# An antibody Fv against a salmonid pyrin domain-containing protein

The surface this Fv covers, on a pyrin domain-containing protein from Salmoninae, has three parts: an exposed loop carrying an aspartate, the end of a helix with an arginine in the turn beyond it, and a helical face that mixes hydrophobic and charged side chains. All structures and outcomes here are computed, and none reflects a measured affinity.

Target sequence: MVISSAQLLNIMEDLDSDGLKRFQWFLTQGVLNDYPPIPKSLLENRDRMDTVDKMVQSYRLDGAVTITLKILEKMNQNSLAGKLKKYI

Starting Fv: VH: QVQLVQSGAEVKKPGASVKVSCKGSGYTFKDRSLHWVRQAPGQRLEWIGEIVPYFGITKYNQKFKGRVTLTVDISASTAYMELSSLRSEDTAVYYCARIFRGSPPLYGFDIWGQGTLVTVSS VL: DVVMTQSPLSLPVTPGEPASISCRSSQSLGLHGGVYGLNWYLQKPGQSPQLLIYGASNRFSGVPDRFSGSGSGTDFTLKISRVEAEDVGVYYCMQDFQTPYTFGQGTKVEIK

Folding the sequences together gives this model.
């Protein structure tokens, strides 16, 4: 079963505003060697939908899912990472 | 030196299964997805599927639906492709290949294993 | 599935002369940012494939500059400005725009 951008957005919508900022910070730092960081200028003042769009544009959908799982792991959002894994 | 080393050639009968291994070295194995591609004699290359080792996430070519299973053993830096219910048309050289990510969102397969010949004959 | 069609399928060449290989896809391979999910590989006799070009036009590290890729949308070309003896083998285009990833039939380049 292929996850959709809408399902990824549902995961992102469970982050509060501080969680979104921290998630975006991880995207600018690089969390997996194979996934180049997203420039900070592309994420400034972007909402959850824009953030999903930028991840998919940078990493394609499959890569966006992988990166999201890694960032949620680093944020100790294990319940939310588990929810995302169920869609896969 | 980055390399992918595959298990040796196999001869199988129709209806059997085969499991090909692919050992990665010279890089952090869990960081790169691995893809499997085959080439039957005189035919074009054919993508089988991919596995993301860190999370065990797989994606398969639907042509092989239900017959292929991709797995990894992170501690051994080894990926496996198992193909079941073998037919004569499954006779091919099977390759593992590592993903290369260029400037986003571009890809390629930068490192290939040496290939594993699987022969399916009665 | 995206169908990839190469031409010619056989390409005898004289060393030092140019060569050109065409690859056409059954649908656009366009990605965000005006780039394309199109690779070129060379499989030399008895060897595994090796990456030459990714993103339609980007030479992979270590690939000689006599190799160049171009094209957009559904029509792509690999050019070799001056063919050398070591360039013999089968050239494949591959789309990585969407799964399943698919290859062209191959173009066998050989010295005549």
């Amino acid at each position: 079963m292929v996850i959709s951008s809408a399902q990824l957005l549902n995961i992102m919508e469970d982050l509060d505003s501080d969680g979104l900022k921290r998630f975006q910070w991880f995207l600018t730092q690089g969390v997996l060697n194979d996934y180049p960081p997203i420039p900070k200028s592309l994420l400034e003042n972007r909402d959850r939908m824009d953030t999903v769009d930028k991840m998919v544009q940078s990493y394609r959908l499959d890569g966006a899912v992988t990166i999201t799982l890694k960032i949620l792991e680093k944020m100790n959002q294990n319940s939310l990472a588990g929810k995302l894994k169920k869609y896969i | 030196q980055v390399q992918l080393v595959q298990s040796g050639a196999e001869v199988k009968k129709p209806g059997a299964s085969v499991k090909v291994s692919c050992k990665g070295s010279g890089y952090t194995f869990k960081d790169r997805s691995l893809h499997w591609v085959r080439q039957a004699p005189g035919q074009r290359l054919e993508w089988i599927g991919e596995i993301v080792p860190y999370f065990g996430i797989t994606k398969y070519n639907q042509k092989f639906k239900g017959r292929v299973t991709l797995t990894v053993d992170i501690s051994a830096s080894t990926a496996y492709m198992e193909l079941s219910s073998l037919r004569s048309e499954d006779t091919a050289v099977y390759y593992c290949a590592r993903i290369f990510r260029g400037s986003p969102p571009l890809y390629g397969f930068d490192i290939w294993g040496q290939g594993t010949l699987v022969t399916v004959s009665s | 599935d995206v169908v990839m069609t190469q031409s010619p399928l056989s390409l005898p060449v004289t060393p030092g002369e140019p060569a050109s290989i065409s690859c056409r896809s059954s649908q656009s391979l366009g990605l965000h940012g005006g780039v394309y999910g199109l690779n070129w590989y060379l499989q030399k006799p008895g060897q595994s494939p090796q990456l030459l070009i990714y993103g339609a036009s980007n030479r992979f590290s270590g690939v000689p500059d006599r190799f160049s890729g171009s094209g957009s949308g559904t029509d792509f070309t690999l050019k070799i400005s001056r063919v050398e003896a070591e360039d013999v083998g089968v050239y494949y285009c591959m789309q990585d725009f969407q799964t399943p990833y698919t290859f062209g039939q191959g173009t066998k380049v050989e010295i005549k």

Numbering is sequential along each chain. Binder residues are marked HC or LC for the heavy or light chain, and unmarked residues are the target's.

In the starting design, our initial lead, CDR-H1 meets the loop at Asn33 and Asp34, and CDR-H2 lies across Thr66, Leu69 and Lys70. CDR-H3 reaches from the loop to the turn, where it surrounds Arg60 together with the light chain.

## HC Phe55Glu

Computed against the starting design, HC Phe55Glu is strongly negative for binding. The CDR-H2 phenylalanine rests on Thr66, Leu69 and Lys70, and with glutamate there the complex cannot be modelled reliably. Lys70 offers a charge partner, but that probably cannot repay the cost of stripping water from a carboxylate on a largely nonpolar patch.

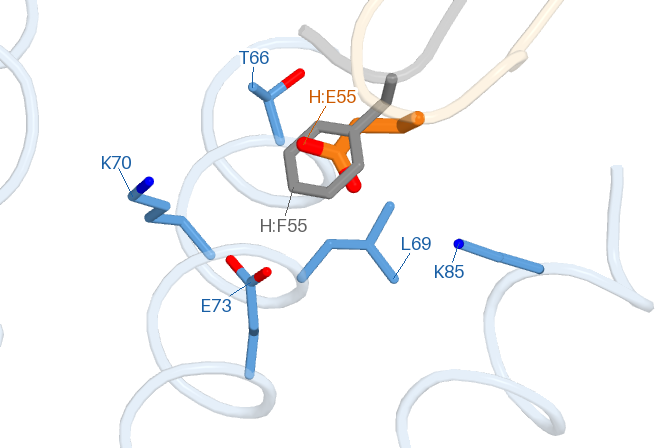
HC Phe55Glu, with the old side chain in gray, the new one in orange and target residues, including Thr66, Leu69 and Lys70, in blue. Dashes in these pictures mark polar contacts in a single prediction; the text goes by what most predictions agree on, which may be fewer bonds.

## LC Gly37Gln

Our model estimates that LC Gly37Gln greatly diminishes binding. This CDR-L1 glycine only grazes Arg60, yet the mutant has no dependable placement on the target. There may be no room for the side chain, or the loop may need glycine's backbone freedom.

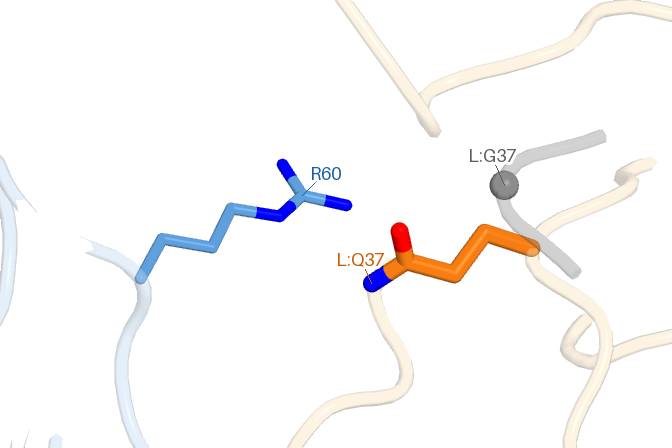
LC Gly37Gln beside Arg60.

## HC Pro105Trp

HC Pro105Trp is predicted to make the Fv a far weaker binder than the current lead. The CDR-H3 proline hydrogen-bonds to Arg60 through its backbone, and with tryptophan no convincing complex emerges. The indole is plausibly too bulky for a spot where the main chain runs so close to the target.

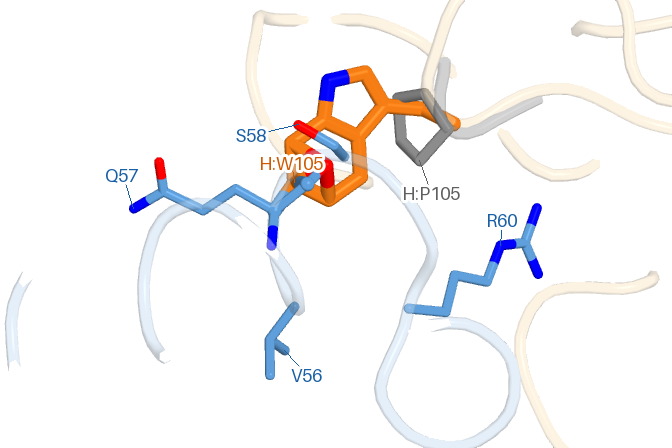
HC Pro105Trp with Val56, Gln57, Ser58 and Arg60.

## HC Pro105Gly

Against the current lead, HC Pro105Gly computes as positive for binding. Glycine keeps the bond to Arg60 and adds backbone-to-backbone hydrogen bonds with Gln57 and Ser58. HC Pro104 leaves Ser58, but HC Arg101 reaches the Tyr59 backbone, and HC Asp31 engages Leu32 and the Asn33 backbone. A small, flexible residue seems to let the loop settle against the helix end, and unlike proline it has an amide hydrogen to donate. This mutant becomes the current lead.

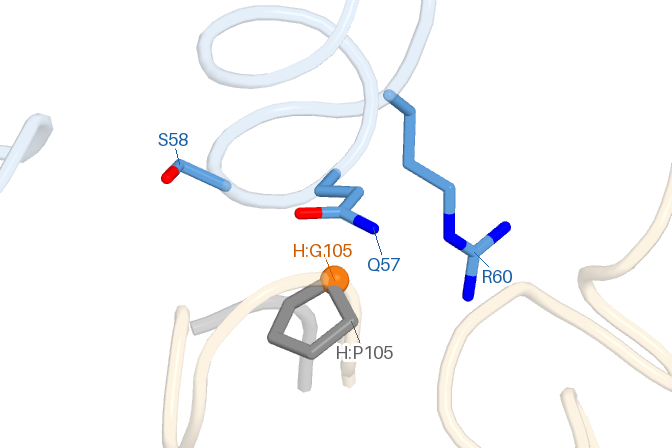
HC Pro105Gly with Gln57, Ser58 and Arg60.

## HC Tyr54Asp

The model estimates that HC Tyr54Asp diminishes binding. The CDR-H2 tyrosine lies against Lys70 and Glu73 and hydrogen-bonds to both, whereas aspartate offers only a salt bridge to Lys70. HC Lys30 also ends up near that like-charged lysine, and HC Asp31 loses its new contacts. Aspartate may be too short to replace the ring's packing.

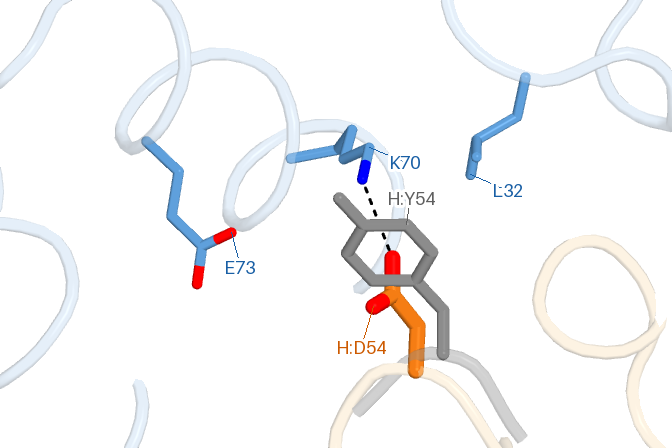
HC Tyr54Asp with Leu32, Lys70 and Glu73.

## HC Phe100Arg

HC Phe100Arg is expected to leave the Fv much less able to bind than the current lead. This CDR-H3 phenylalanine has no consistent contact with the target, so contacts do not explain why the mutant's docking becomes uncertain. The ring may support the loop from within.

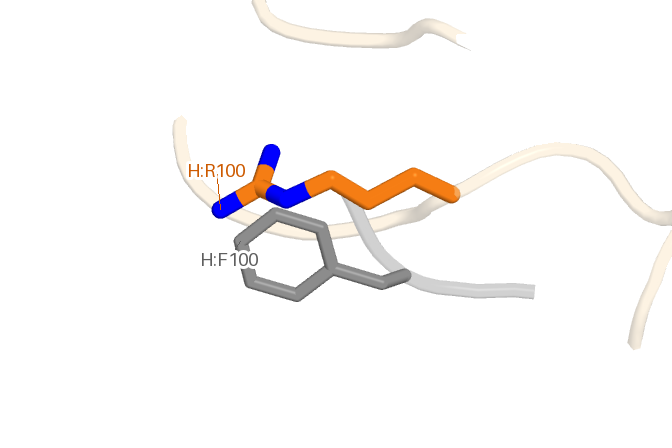
HC Phe100Arg, with no target residue near enough to draw.

## HC Arg32His

The computed effect of HC Arg32His on the current lead is positive for binding. This CDR-H1 position gives up its salt bridge to Asp34 but stays against that residue, and HC Arg101 gains contact with Pro36. Since HC Arg101 already pairs with Asp34, a compact ring may serve better here than another long cation. The change is carried forward.

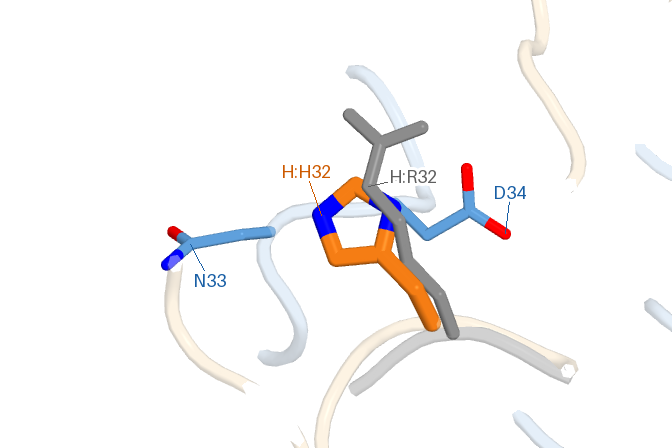
HC Arg32His beside Asn33 and Asp34.

## HC Tyr54Glu

Our model estimates that HC Tyr54Glu leaves binding about the same. The tyrosine's hydrogen bonds go, but glutamate both lies along Lys70 and forms a salt bridge with it, its extra methylene apparently preserving packing that aspartate loses. Its proximity to Glu73, and that of HC Lys30 to Lys70, may offset the benefit. The current lead keeps tyrosine.

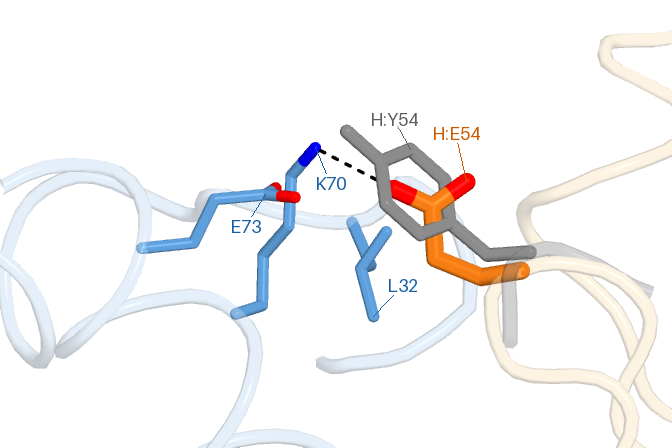
HC Tyr54Glu with Leu32, Lys70 and Glu73.

## HC Tyr54Phe + HC Gly105Asn + LC Leu31His + LC Gly37Ala

HC Tyr54Phe + HC Gly105Asn + LC Leu31His + LC Gly37Ala is predicted to give a far weaker binder than the current lead. No trustworthy arrangement of the complex is found. The set removes the tyrosine hydroxyl near Lys70 and Glu73, replaces the leucine lying against Arg60, and adds side chains to both glycines near that arginine. Crowding there is plausible, but no single change can be blamed.

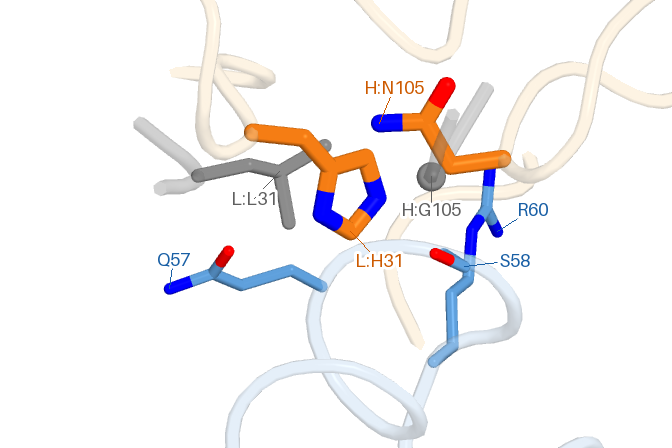
HC Gly105Asn and LC Leu31His with Gln57, Ser58 and Arg60.

## HC Gly105Tyr

Computed against the current lead, HC Gly105Tyr is strongly negative for binding. Tyrosine touches Gln57, Ser58 and Arg60 and retains the backbone bond to Arg60, but the main-chain pairing with Gln57 and Ser58 disappears. HC Arg101 also leaves Pro36, and LC His32 loses its hydrogen bond to Gln57. Side-chain packing appears a poor substitute for close backbone approach.

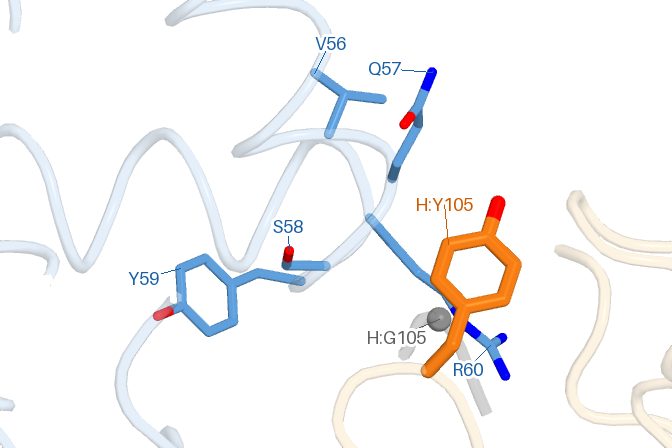
HC Gly105Tyr beside the target stretch from Val56 to Arg60.

## HC Arg101Phe

The model estimates that HC Arg101Phe sharply reduces binding. This CDR-H3 arginine lies along Asp34, Tyr35 and Pro36, forms a salt bridge with Asp34, and hydrogen-bonds to Tyr35 and the backbones of Asp34 and Tyr59. Phenylalanine sits against Tyr35, Pro36 and Tyr59 with none of those polar links, and HC Tyr107 loses its bond to the Tyr59 backbone. A new hydrogen bond from HC His32 to Asp34 seems little compensation.

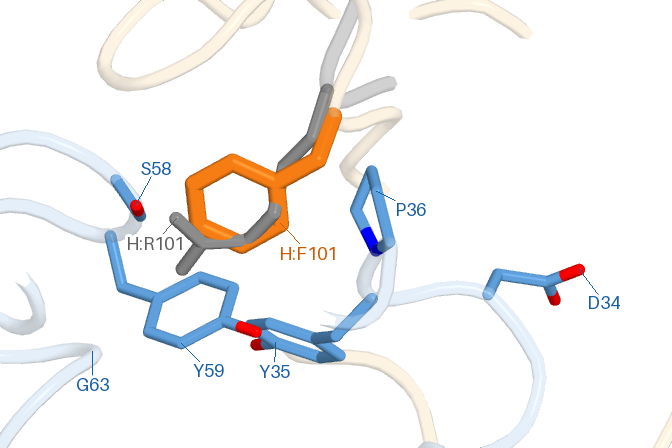
HC Arg101Phe with Asp34, Tyr35, Pro36 and Tyr59.

## HC His32Phe

HC His32Phe is expected to bind about as well as the current lead. Phenylalanine keeps the contact with Asp34 and extends it to Asn33, while HC Arg101 gains contact with Tyr59. That suggests the ring matters more here than histidine's nitrogens. The change is not adopted.

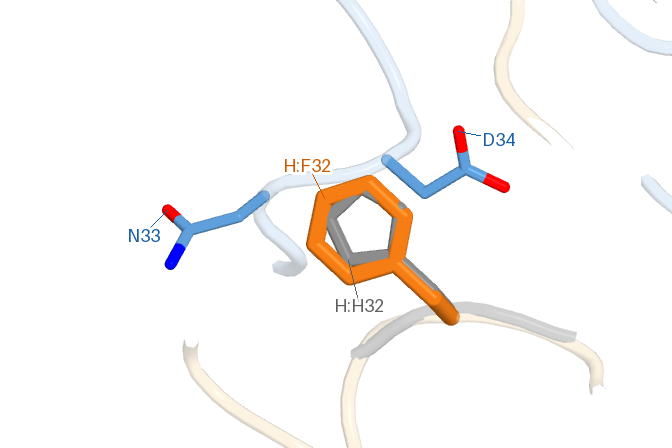
HC His32Phe beside Asn33 and Asp34.

## HC Thr28Ser + HC Asp31Asn + HC Phe100Ile + LC Phe97Ser

Relative to the current lead, HC Thr28Ser + HC Asp31Asn + HC Phe100Ile + LC Phe97Ser computes as strongly negative for binding. Both CDR-H1 positions lose their hydrogen bonds to Asn33, leaving HC Asn31 against Leu32 alone, and HC Arg101 loosens its hold on Asp34 and Tyr59. The replaced phenylalanines hardly reach the target but may support their loops. Releasing Asn33 is a reasonable suspect, though the changes cannot be separated.

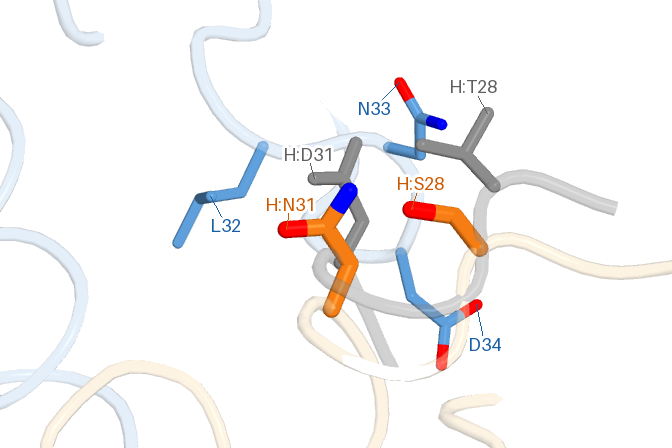
HC Asp31Asn and HC Thr28Ser with Leu32, Asn33 and Asp34.

## HC Arg101Gln

Our model estimates that HC Arg101Gln greatly weakens binding. Glutamine touches Pro36 and hydrogen-bonds to the Ser58 backbone, but gives up Asp34, Tyr35 and Tyr59. Polarity alone seems insufficient without arginine's reach and charge.

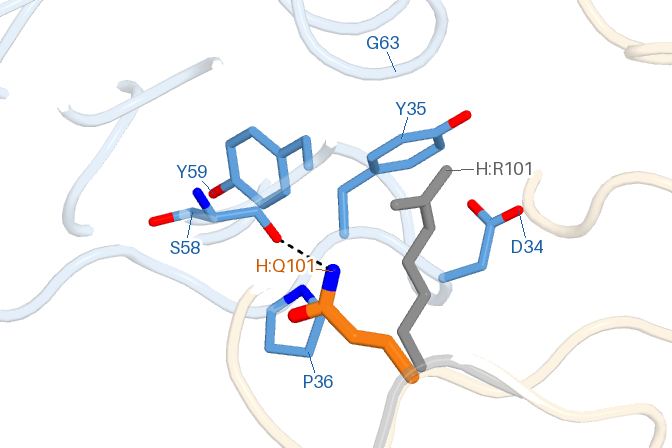
HC Arg101Gln with Asp34, Tyr35, Pro36, Ser58 and Tyr59.

## LC His32Ala

LC His32Ala is predicted to leave binding on a par with the current lead. The CDR-L1 histidine touches and hydrogen-bonds to Gln57, whereas alanine makes no lasting contact, and some HC Arg101 and HC Tyr107 contacts also slip. The histidine looks dispensable, although the contacts do not explain why these losses cost so little. The current lead is unchanged.

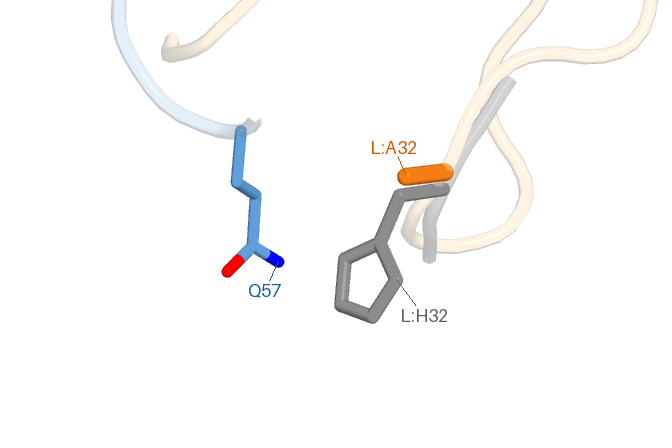
LC His32Ala beside Gln57.

## HC Arg101Tyr

The computed effect of HC Arg101Tyr on the current lead is strongly negative for binding. Tyrosine stays against Asp34 and Tyr35, and HC His32 gains a hydrogen bond to Asp34, but arginine's salt bridge and hydrogen bonds are gone. As with phenylalanine and glutamine, the likely deficit is the guanidinium group linking the target's loop to its helix end.

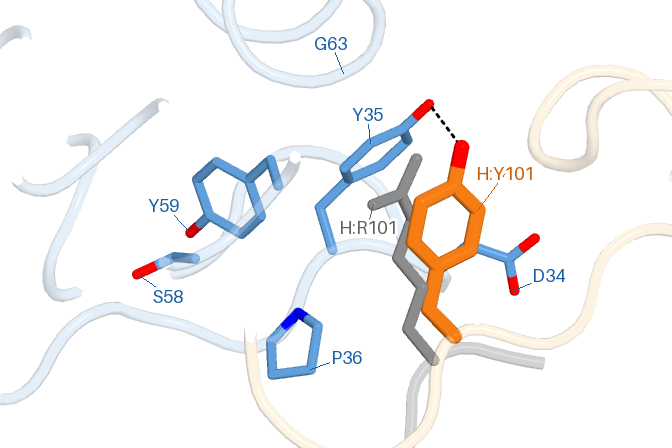
HC Arg101Tyr with Asp34, Tyr35, Pro36 and Tyr59.

## HC His32Tyr + HC Tyr54Glu + HC Ile99Leu + HC Tyr107Arg

The model estimates that HC His32Tyr + HC Tyr54Glu + HC Ile99Leu + HC Tyr107Arg boosts binding, and this mutant becomes the current lead. HC Tyr32 covers Asn33 as well as Asp34, HC Glu54 again pairs with Lys70, and HC Leu99, like the isoleucine, only brushes Asp34.

In CDR-H3, HC Arg107 trades tyrosine's bond to the Tyr59 backbone for a salt bridge with Asp62, and stays against Arg60 despite their like charges. HC Lys59 loses its own bridge to Asp62, HC Arg101 loses its hydrogen bond to Tyr35, and HC Ser103 meets Pro36. The new salt bridge is an attractive explanation, but only HC Tyr54Glu has been tested alone, with a flat result, so the gain belongs to the set.

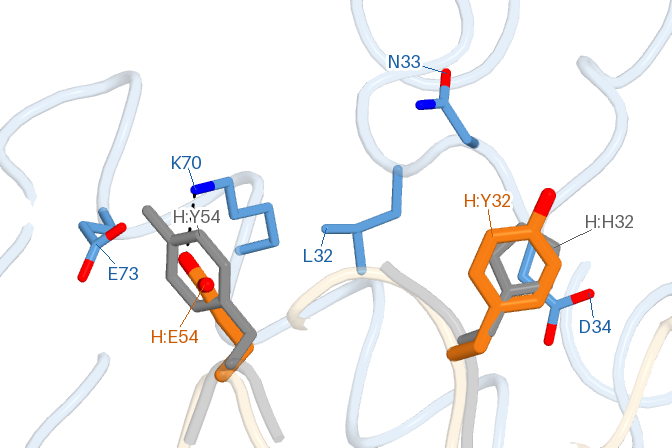
HC Tyr54Glu and HC His32Tyr with Asn33, Asp34, Lys70 and Glu73.

## LC His32Tyr

LC His32Tyr is expected to bind about as strongly as the current lead. Tyrosine rests against Gln57 as histidine does, which, with the alanine result, suggests a tolerant position. Histidine stays.

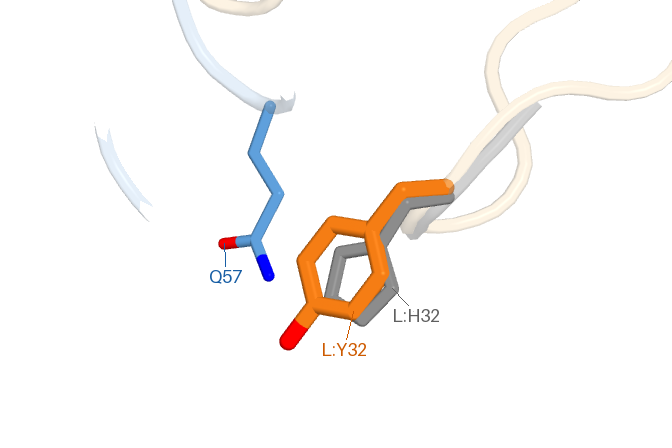
LC His32Tyr beside Gln57.

## The resulting design

The best design carries HC Arg32Tyr + HC Tyr54Glu + HC Ile99Leu + HC Pro105Gly + HC Tyr107Arg. Its interface is modelled with confidence, and its predicted binding is far better than that of the starting Fv.

Final Fv: VH: QVQLVQSGAEVKKPGASVKVSCKGSGYTFKDYSLHWVRQAPGQRLEWIGEIVPEFGITKYNQKFKGRVTLTVDISASTAYMELSSLRSEDTAVYYCARLFRGSPGLRGFDIWGQGTLVTVSS VL: DVVMTQSPLSLPVTPGEPASISCRSSQSLGLHGGVYGLNWYLQKPGQSPQLLIYGASNRFSGVPDRFSGSGSGTDFTLKISRVEAEDVGVYYCMQDFQTPYTFGQGTKVEIK

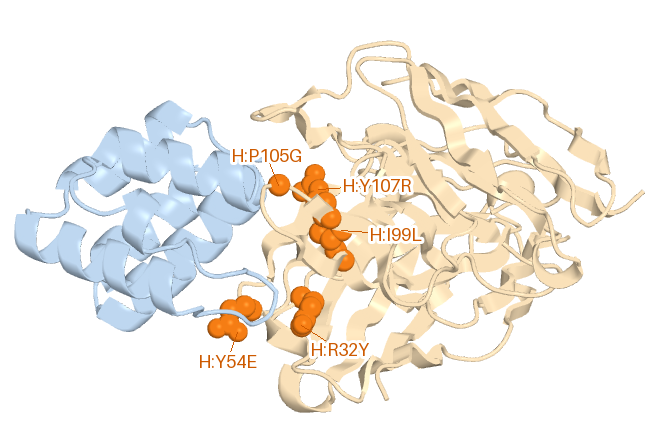
The whole final complex, with the target pale blue, the binder pale orange and side chains that differ from the start as orange spheres.

## What this target wants from a binder

The predictions favor a CDR-H3 with arginine at HC 101, linking Asp34 to the Tyr59 backbone, and glycine at HC 105, pairing its main chain with Gln57 and Ser58. On the target's loop they favor a ring at HC 32, and probably the hydrogen bonds from HC Thr28 and HC Asp31 to Asn33. On the helical face they favor the hydrophobic HC Phe55 and a side chain at HC 54 long enough to lie along Lys70, either tyrosine or glutamate. HC Arg107 opposite Asp62 is supported only as part of a combination.

LC Leu31 and LC Asp96 hold Arg60, though neither is tested alone, while LC 32 accepts small or aromatic residues. The predictions argue against bulk at HC 105, neutral replacements for HC Arg101, a carboxylate at HC 55 and the short aspartate at HC 54. They also favor leaving HC Phe100 and LC Gly37 in place, however little of the target those residues touch.